The target was a Gemella protein annotated as containing the putative catalytic core of a MazG NTP pyrophosphohydrolase; the sequence used may be just one domain of it.

Target sequence: MKHYNYIEKILDWAEERNLLTQGDVFMQLEKSREENSELTKAITKYEKGNAQAYDEIKDAIGDVYVTLVVASDIHGLPVYEIFKNVKFHEFDSYHWQHYTDSLRGFDRVLYAACVNEHSPYYDTPGILNNYVNFLNSVAVEYNFTLVECIEYAYNQIKERTGKIVDGTFVKDVK

Starting binder, a 68-residue minibinder with two helices: GAARRARVRRRFDRLQAGYRRENLARRAGIARLKAAGVSAEERAEPEDRLRDLRLRMRPILLSLVEQM

Predicted starting complex, target first:
């Protein structure tokens, strides 16, 4: 199964929960920021010798991807064009490089959403695609495929129940 | 050929831009109804129309991306 086959699964999941209609793009992007922070924390823990953080890296990569697909659809962006073509970016093999690239890349995502993609100065689909390429490259660095990260994250959420609170999905606590 | 892919690209860009404008306008309208305290029942129709727009346009836009 290709990673982009999960685009429809993710959107169906979000539709069933009213997230695509009642969600807020900026609140969804804040969710993506939280997951991105979890990614950098998991990388740091793993690099310091916490072997249990290995699967946390996989989960966080997938979670960022899932939240960006949802945010992109809420915002009316071309989700299939953004998330289909994925490239590898070369790294220097330092976890600070992953952290720095993650922060820089995500700032561009947030800024593009704020100034909007109608501006001739910003290519919001291209900026988001570059961030997906970053996620793919992190996955490869840690011997994952992007598709297995997305699958892992999707399997964690596929049966969750909850409601939309303040523009984001809040899972039920039981 | 290149000419066909260029026509597909122009059609996609036009439809995507129109879809995005309509999507954002409808979301803004729904947000105003919520801020004004309009009931969930009265908001259901505009929310259904936004969902219908999304579900109608998604396969069309995805098909055009695949042709490029």
């Amino acid at each position: 199964m290709k990673h982009y086959n999960y685009i429809e699964k993710i959107l169906d999941w979000a539709e069933e929960r009213n997230l695509l209609t009642q969600g807020d793009v900026f609140m969804q992007l804040e969710k993506s920021r939280e997951e991105n922070s979890e990614l950098t924390k998991a990388i740091t823990k793993y690099e310091k010798g916490n072997a249990q953080a290995y699967d946390e890296i996989k989960d966080a990569i997938g979670d960022v991807y899932v939240t960006l697909v949802v945010a992109s659809d809420i915002h009316g962006l071309p989700v299939y064009e953004i998330f289909k073509n994925v490239k590898f970016h070369e790294f220097d093999s330092y976890h600070w490089q992953h952290y720095t690239d993650s922060l820089r890349g995500f700032d561009r995502v947030l800024y593009a959403a704020c100034v909007n993609e109608h501006s001739p100065y910003y290519d919001t689909p291209g900026i988001l695609n570059n961030y997906v390429n970053f996620l793919n490259s992190v996955a490869v660095e840690y011997n994952f495929t992007l598709v297995e990260c997305i699958e892992y994250a999707y399997n964690q959420i596929k049966e969750r129940t909850g409601k939309i609170v303040d523009g984001t999905f809040v899972k039920d606590v039981k | 050929g290149a000419a066909r892919r260029a026509r597909v690209r122009r059609r996609f860009d036009r439809l995507q831009a129109g879809y995005r404008r309509e999507n954002l306008a409808r979301r803004a309208g729904i947000a105003r109804l919520k801020a004004a305290g309009v009931s969930a029942e009265e908001r259901a129709e505009p929310e259904d129309r936004l969902r219908d727009l999304r579900l109608r346009m998604r396969p069309i836009l995805l098909s055009l991306v695949e042709q490029m």

The target's site was mostly helical, taking in E8, L11, E15, L20 to Q22, D73 to H75, Y80 and E81, with loops supplying G76 to P78 and E117. All structures were computer models, and every effect on binding was predicted from them rather than measured. Each round tested one replacement against the baseline, the best design so far.

## Round 1: Q16M

Q16M, in the binder's first helix, was predicted to be very harmful. Glutamine had hydrogen-bonded to the backbone of target G76 and rested against P78. Methionine has similar reach but cannot donate a hydrogen bond, which may have mattered, though the variant gave no reliable pose to inspect.

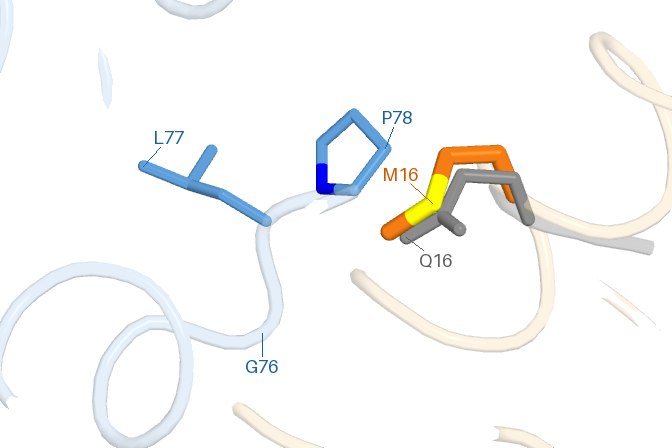
Q16M beside target G76, L77 and P78, with the old side chain gray, the new one orange and target residues blue. The close-ups each come from a single predicted structure, whose polar contacts are dashed; only those that persist from model to model count as bonds in the text.

## Round 2: E47H

In the second helix, E47H was expected to hurt badly. The glutamate had lain against target T21, and with histidine the binder could not be placed confidently. A stiff ring may have suited that spot less well than a flexible acid.

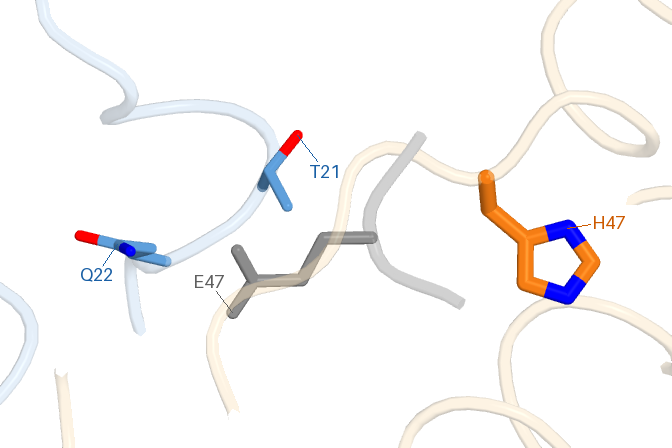
E47H, overlaid on the baseline pose, with target T21 and Q22.

## Round 3: R21T

R21T was predicted to be harmless, though no better. Neither arginine nor threonine at this first-helix position kept a steady contact with the target, consistent with a side chain outside the interface. The baseline kept its arginine.

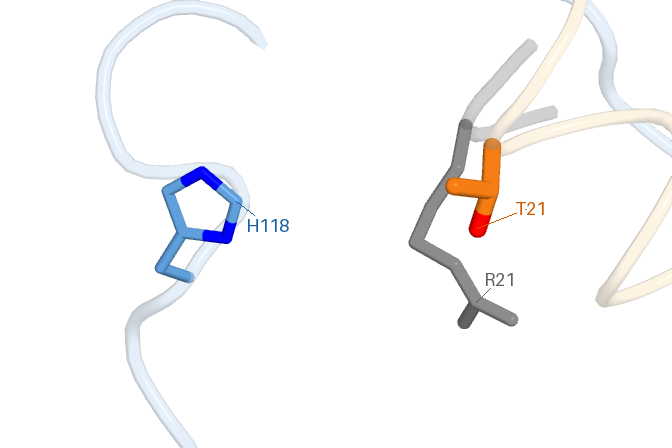
R21T with target H118.

## Round 4: Q16L

The prediction for Q16L was strongly harmful. Like methionine, leucine offered a nonpolar surface for target P78 but no donor for the G76 backbone, and again no dependable pose emerged. Hydrophobicity alone apparently could not substitute for glutamine.

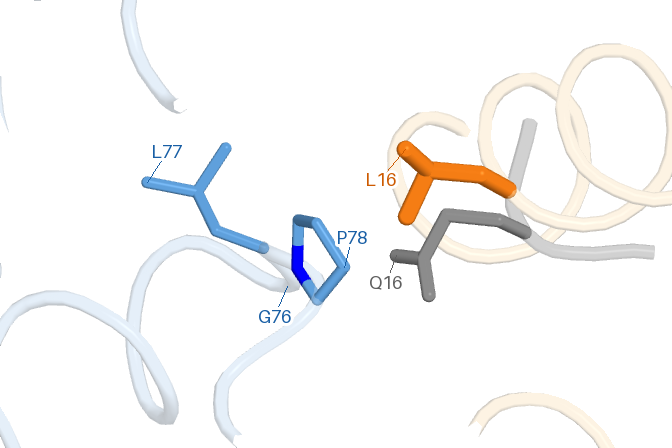
Q16L near target G76, L77 and P78.

## Round 5: K34N

K34N, late in the first helix, was expected to hurt a great deal. The lysine had no persistent partner on the target, so contacts did not explain why the variant lacked a convincing pose. Asparagine is a poorer helix former, and an effect on the binder's own fold was one possibility.

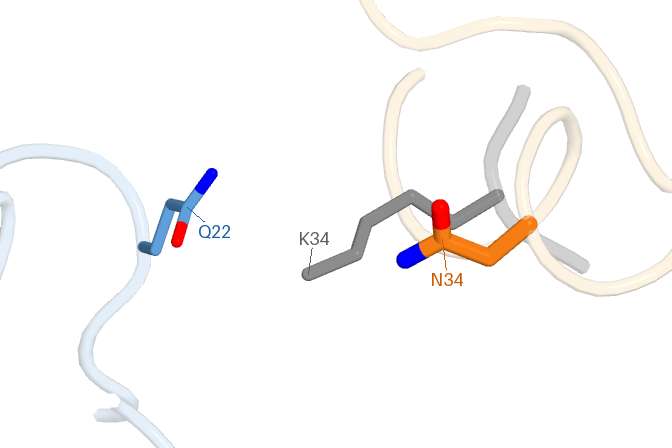
K34N, superimposed on the baseline pose, with target Q22.

## Round 6: M68R

At the binder's C-terminus, M68R was predicted to be highly harmful. The methionine had made no steady contact with the target, yet the arginine variant could not be positioned with confidence. The contacts offered no explanation.

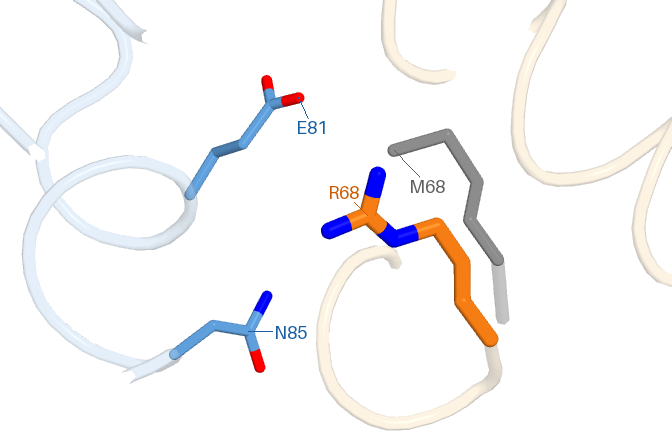
M68R with target E81 and N85.

## Round 7: E47N

A large penalty came with E47N, which was predicted to be harmful. Asparagine is neutral and shorter than the glutamate that had touched target T21. Either reach or charge could have mattered, and without a trustworthy pose the two could not be separated.

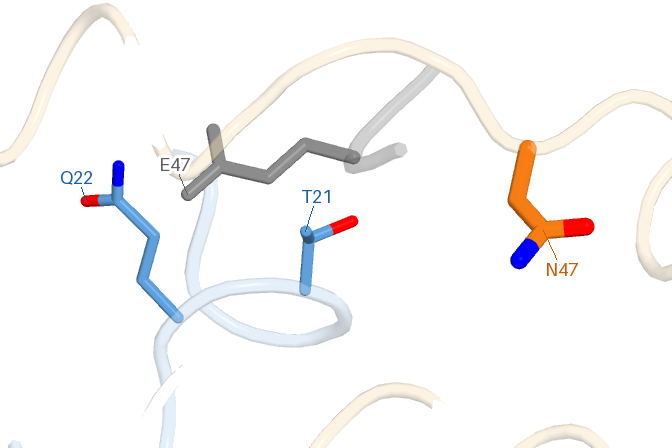
E47N, laid onto the baseline pose, beside target T21 and Q22.

## Round 8: Q16W

Q16W was expected neither to help nor to hurt. Tryptophan gave up the hydrogen bond to target G76 but spread across G76, L77 and P78, while binder R20 moved its backbone hydrogen bond from H75 to G76. Binder I30 picked up target T21 and E47 hydrogen-bonded to N18, but F12 left P78 and L24 left H75.

The broad ring and these rearrangements plausibly compensated for the lost bond in a way that methionine and leucine could not. With no net gain, glutamine stayed.

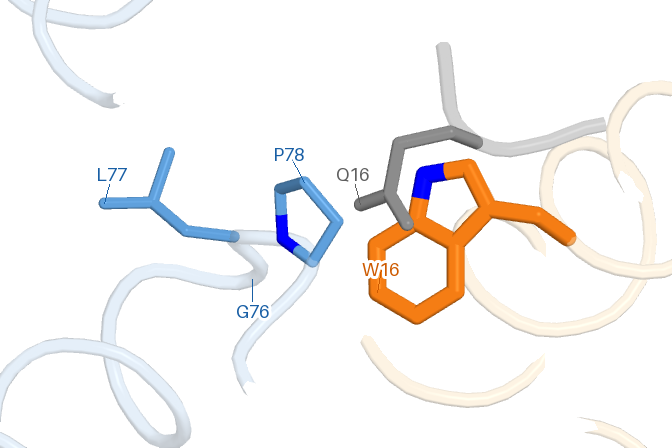
Q16W against target G76, L77 and P78.

## Round 9: L24R

L24R, in the first helix, was expected to hurt severely. Leucine had packed against target H75, whereas arginine turned to E117 and formed a salt bridge. Binder R20, already paired with E117 in the baseline, lost its hydrogen bond to the H75 backbone. An extra, probably exposed, ion pair seemed a poor exchange for that hold on H75.

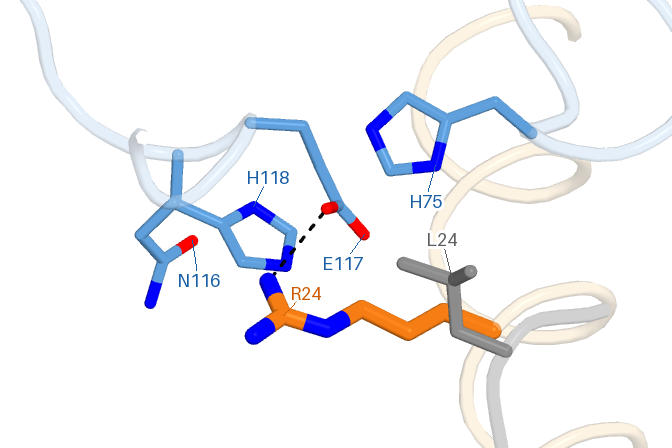
L24R among target H75, N116, E117 and H118.

## Round 10: Y19H

For Y19H, also in the first helix, the predicted effect was very harmful. Tyrosine had covered target G76, where the absence of a side chain lets a flat ring approach the backbone. The smaller, more polar histidine may have covered it poorly, although no pose was firm enough to show this.

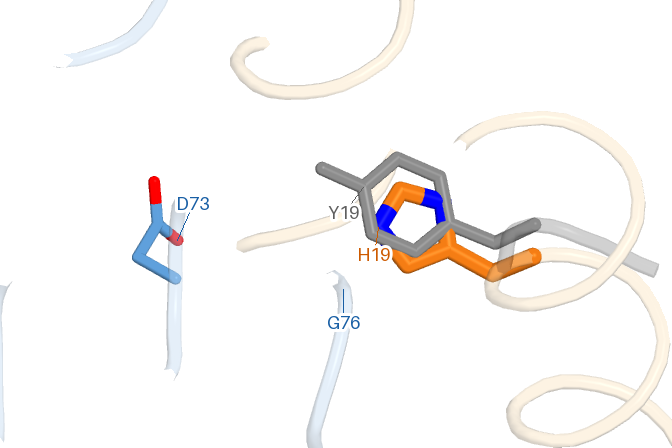
Y19H near target D73 and G76.

## Round 11: G1S

G1S was predicted to be very helpful and became the new baseline. Neither residue at the binder's N-terminus touched the target steadily, and the only loss elsewhere was binder V65's packing against E81. Serine can cap the start of a helix, but that was conjecture; the contacts did not account for the gain.

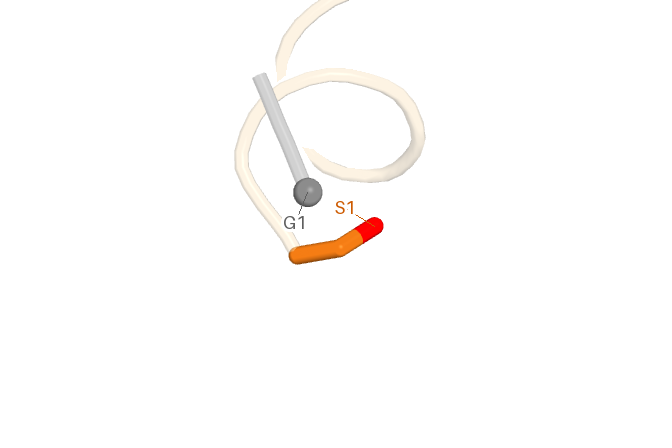
G1S, with no target residue close enough to be drawn.

## Round 12: E47M

On the new baseline, E47M was expected to hurt heavily. Here the glutamate both touched target T21 and hydrogen-bonded to Q22. Methionine kept the length but removed the carboxylate, and no reliable pose resulted, suggesting that reach alone was insufficient.

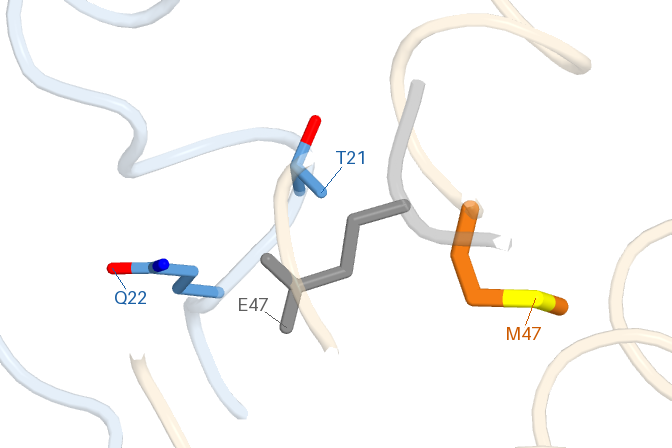
E47M, overlaid on the baseline pose, with target T21 and Q22.

## Round 13: L62K

L62K, late in the second helix, was expected to help, and it was carried forward alongside G1S. Leucine had packed against target Y80. Lysine preserved that contact while also lying against E8 and forming a salt bridge with it, and binder V65 regained E81.

The likely advantage was that lysine's hydrocarbon stem could do leucine's job while its charged tip reached an acid. Unlike L24R, this added an ion pair without giving up the existing packing.

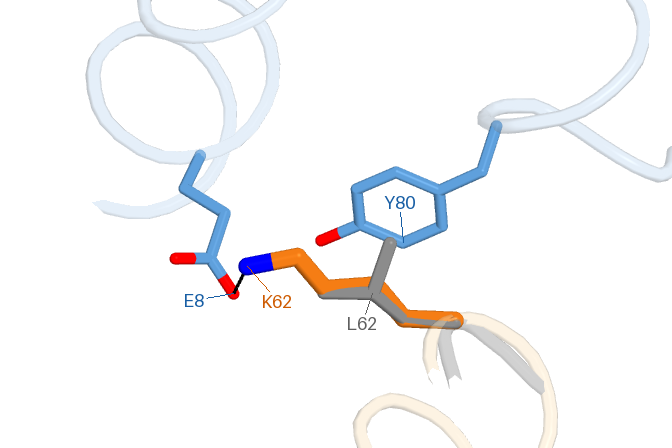
L62K with target E8 and Y80.

## Round 14: E47K

Reversing the charge with E47K was predicted to be strongly harmful. Lysine still touched target T21 but hydrogen-bonded to N18 in place of Q22. Binder R27 gained a bond to the backbone of target G23, while binder N23 lost its bond to the I74 backbone.

Histidine, asparagine, methionine and lysine all lacked the negative charge, which pointed to the carboxylate itself. It may have served both as a hydrogen-bond acceptor and as a counterweight to the binder's many arginines.

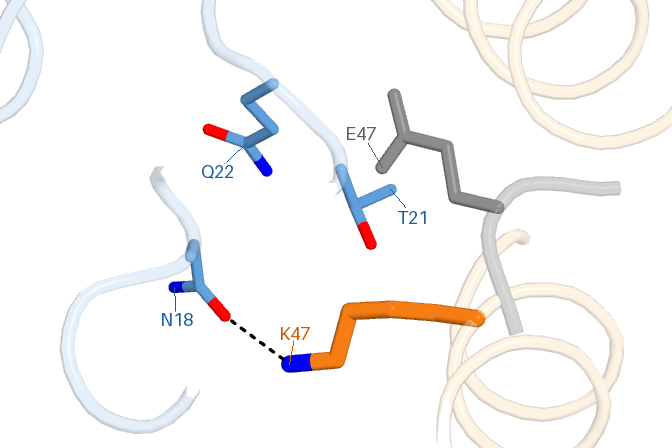
E47K beside target N18, T21 and Q22.

## Round 15: R27N

R27N, in the first helix, was expected to hurt, though less than the other harmful replacements. Arginine had hydrogen-bonded to the backbones of target L20, T21 and I74 and packed against I74. Asparagine kept only the I74 bond, presumably being too short to span both segments. Binder Y19 and N23 settled against G76, but R20 lost that packing and its hydrogen bonds to H75. The baseline retained arginine.

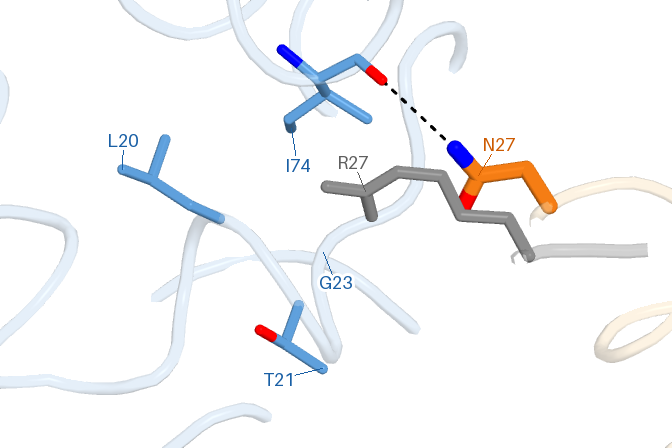
R27N with target L20, T21, G23 and I74.

## The final design

The best design combined G1S and L62K and was predicted to bind far better than the start, with a confidently modelled interface.

Final sequence: SAARRARVRRRFDRLQAGYRRENLARRAGIARLKAAGVSAEERAEPEDRLRDLRLRMRPILKSLVEQM

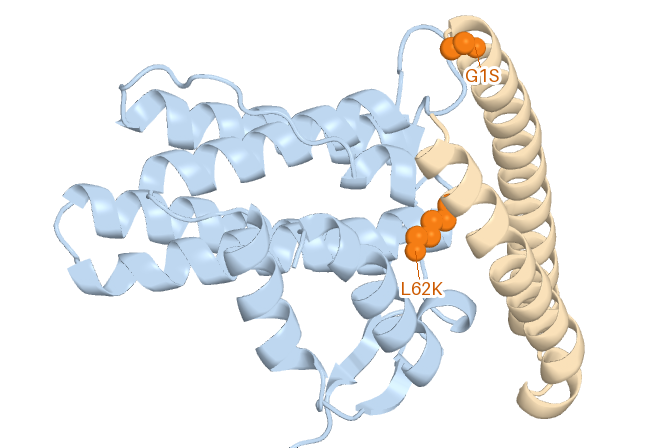
The final complex, with the target pale blue, the binder pale orange and the side chains that differ from the start as orange spheres.

## What this target wanted

The predictions favored long, basic side chains facing the target's acids. Binder R9 paired with E81, R20 with E117, R51 and R54 with E15, R58 with E15 and D73, and K62 with E8. Of these, only position 62 was varied, and lysine beat leucine there.

Exposed target backbone called for hydrogen-bond donors: binder Q16 at G76, R20 at H75, N23 at I74, R54 at L20, and the far-reaching R27 bridging L20, T21 and I74. Packing came from binder F12 on P78 and E81, L24 on H75, and K62 and V65 on Y80. Position 47 favored glutamate beside target T21 and Q22 over every alternative tried. Position 16 tolerated tryptophan, and tyrosine was preferred to histidine at 19, although its contact was not steady in the final model.

The predictions argued against methionine or leucine at 16, shortening R27 to asparagine, and trading L24's packing for a salt bridge. They also cautioned against treating noncontacting positions as free: R21T was neutral, but K34N and M68R were strongly disfavored, and serine at position 1 was strongly favored.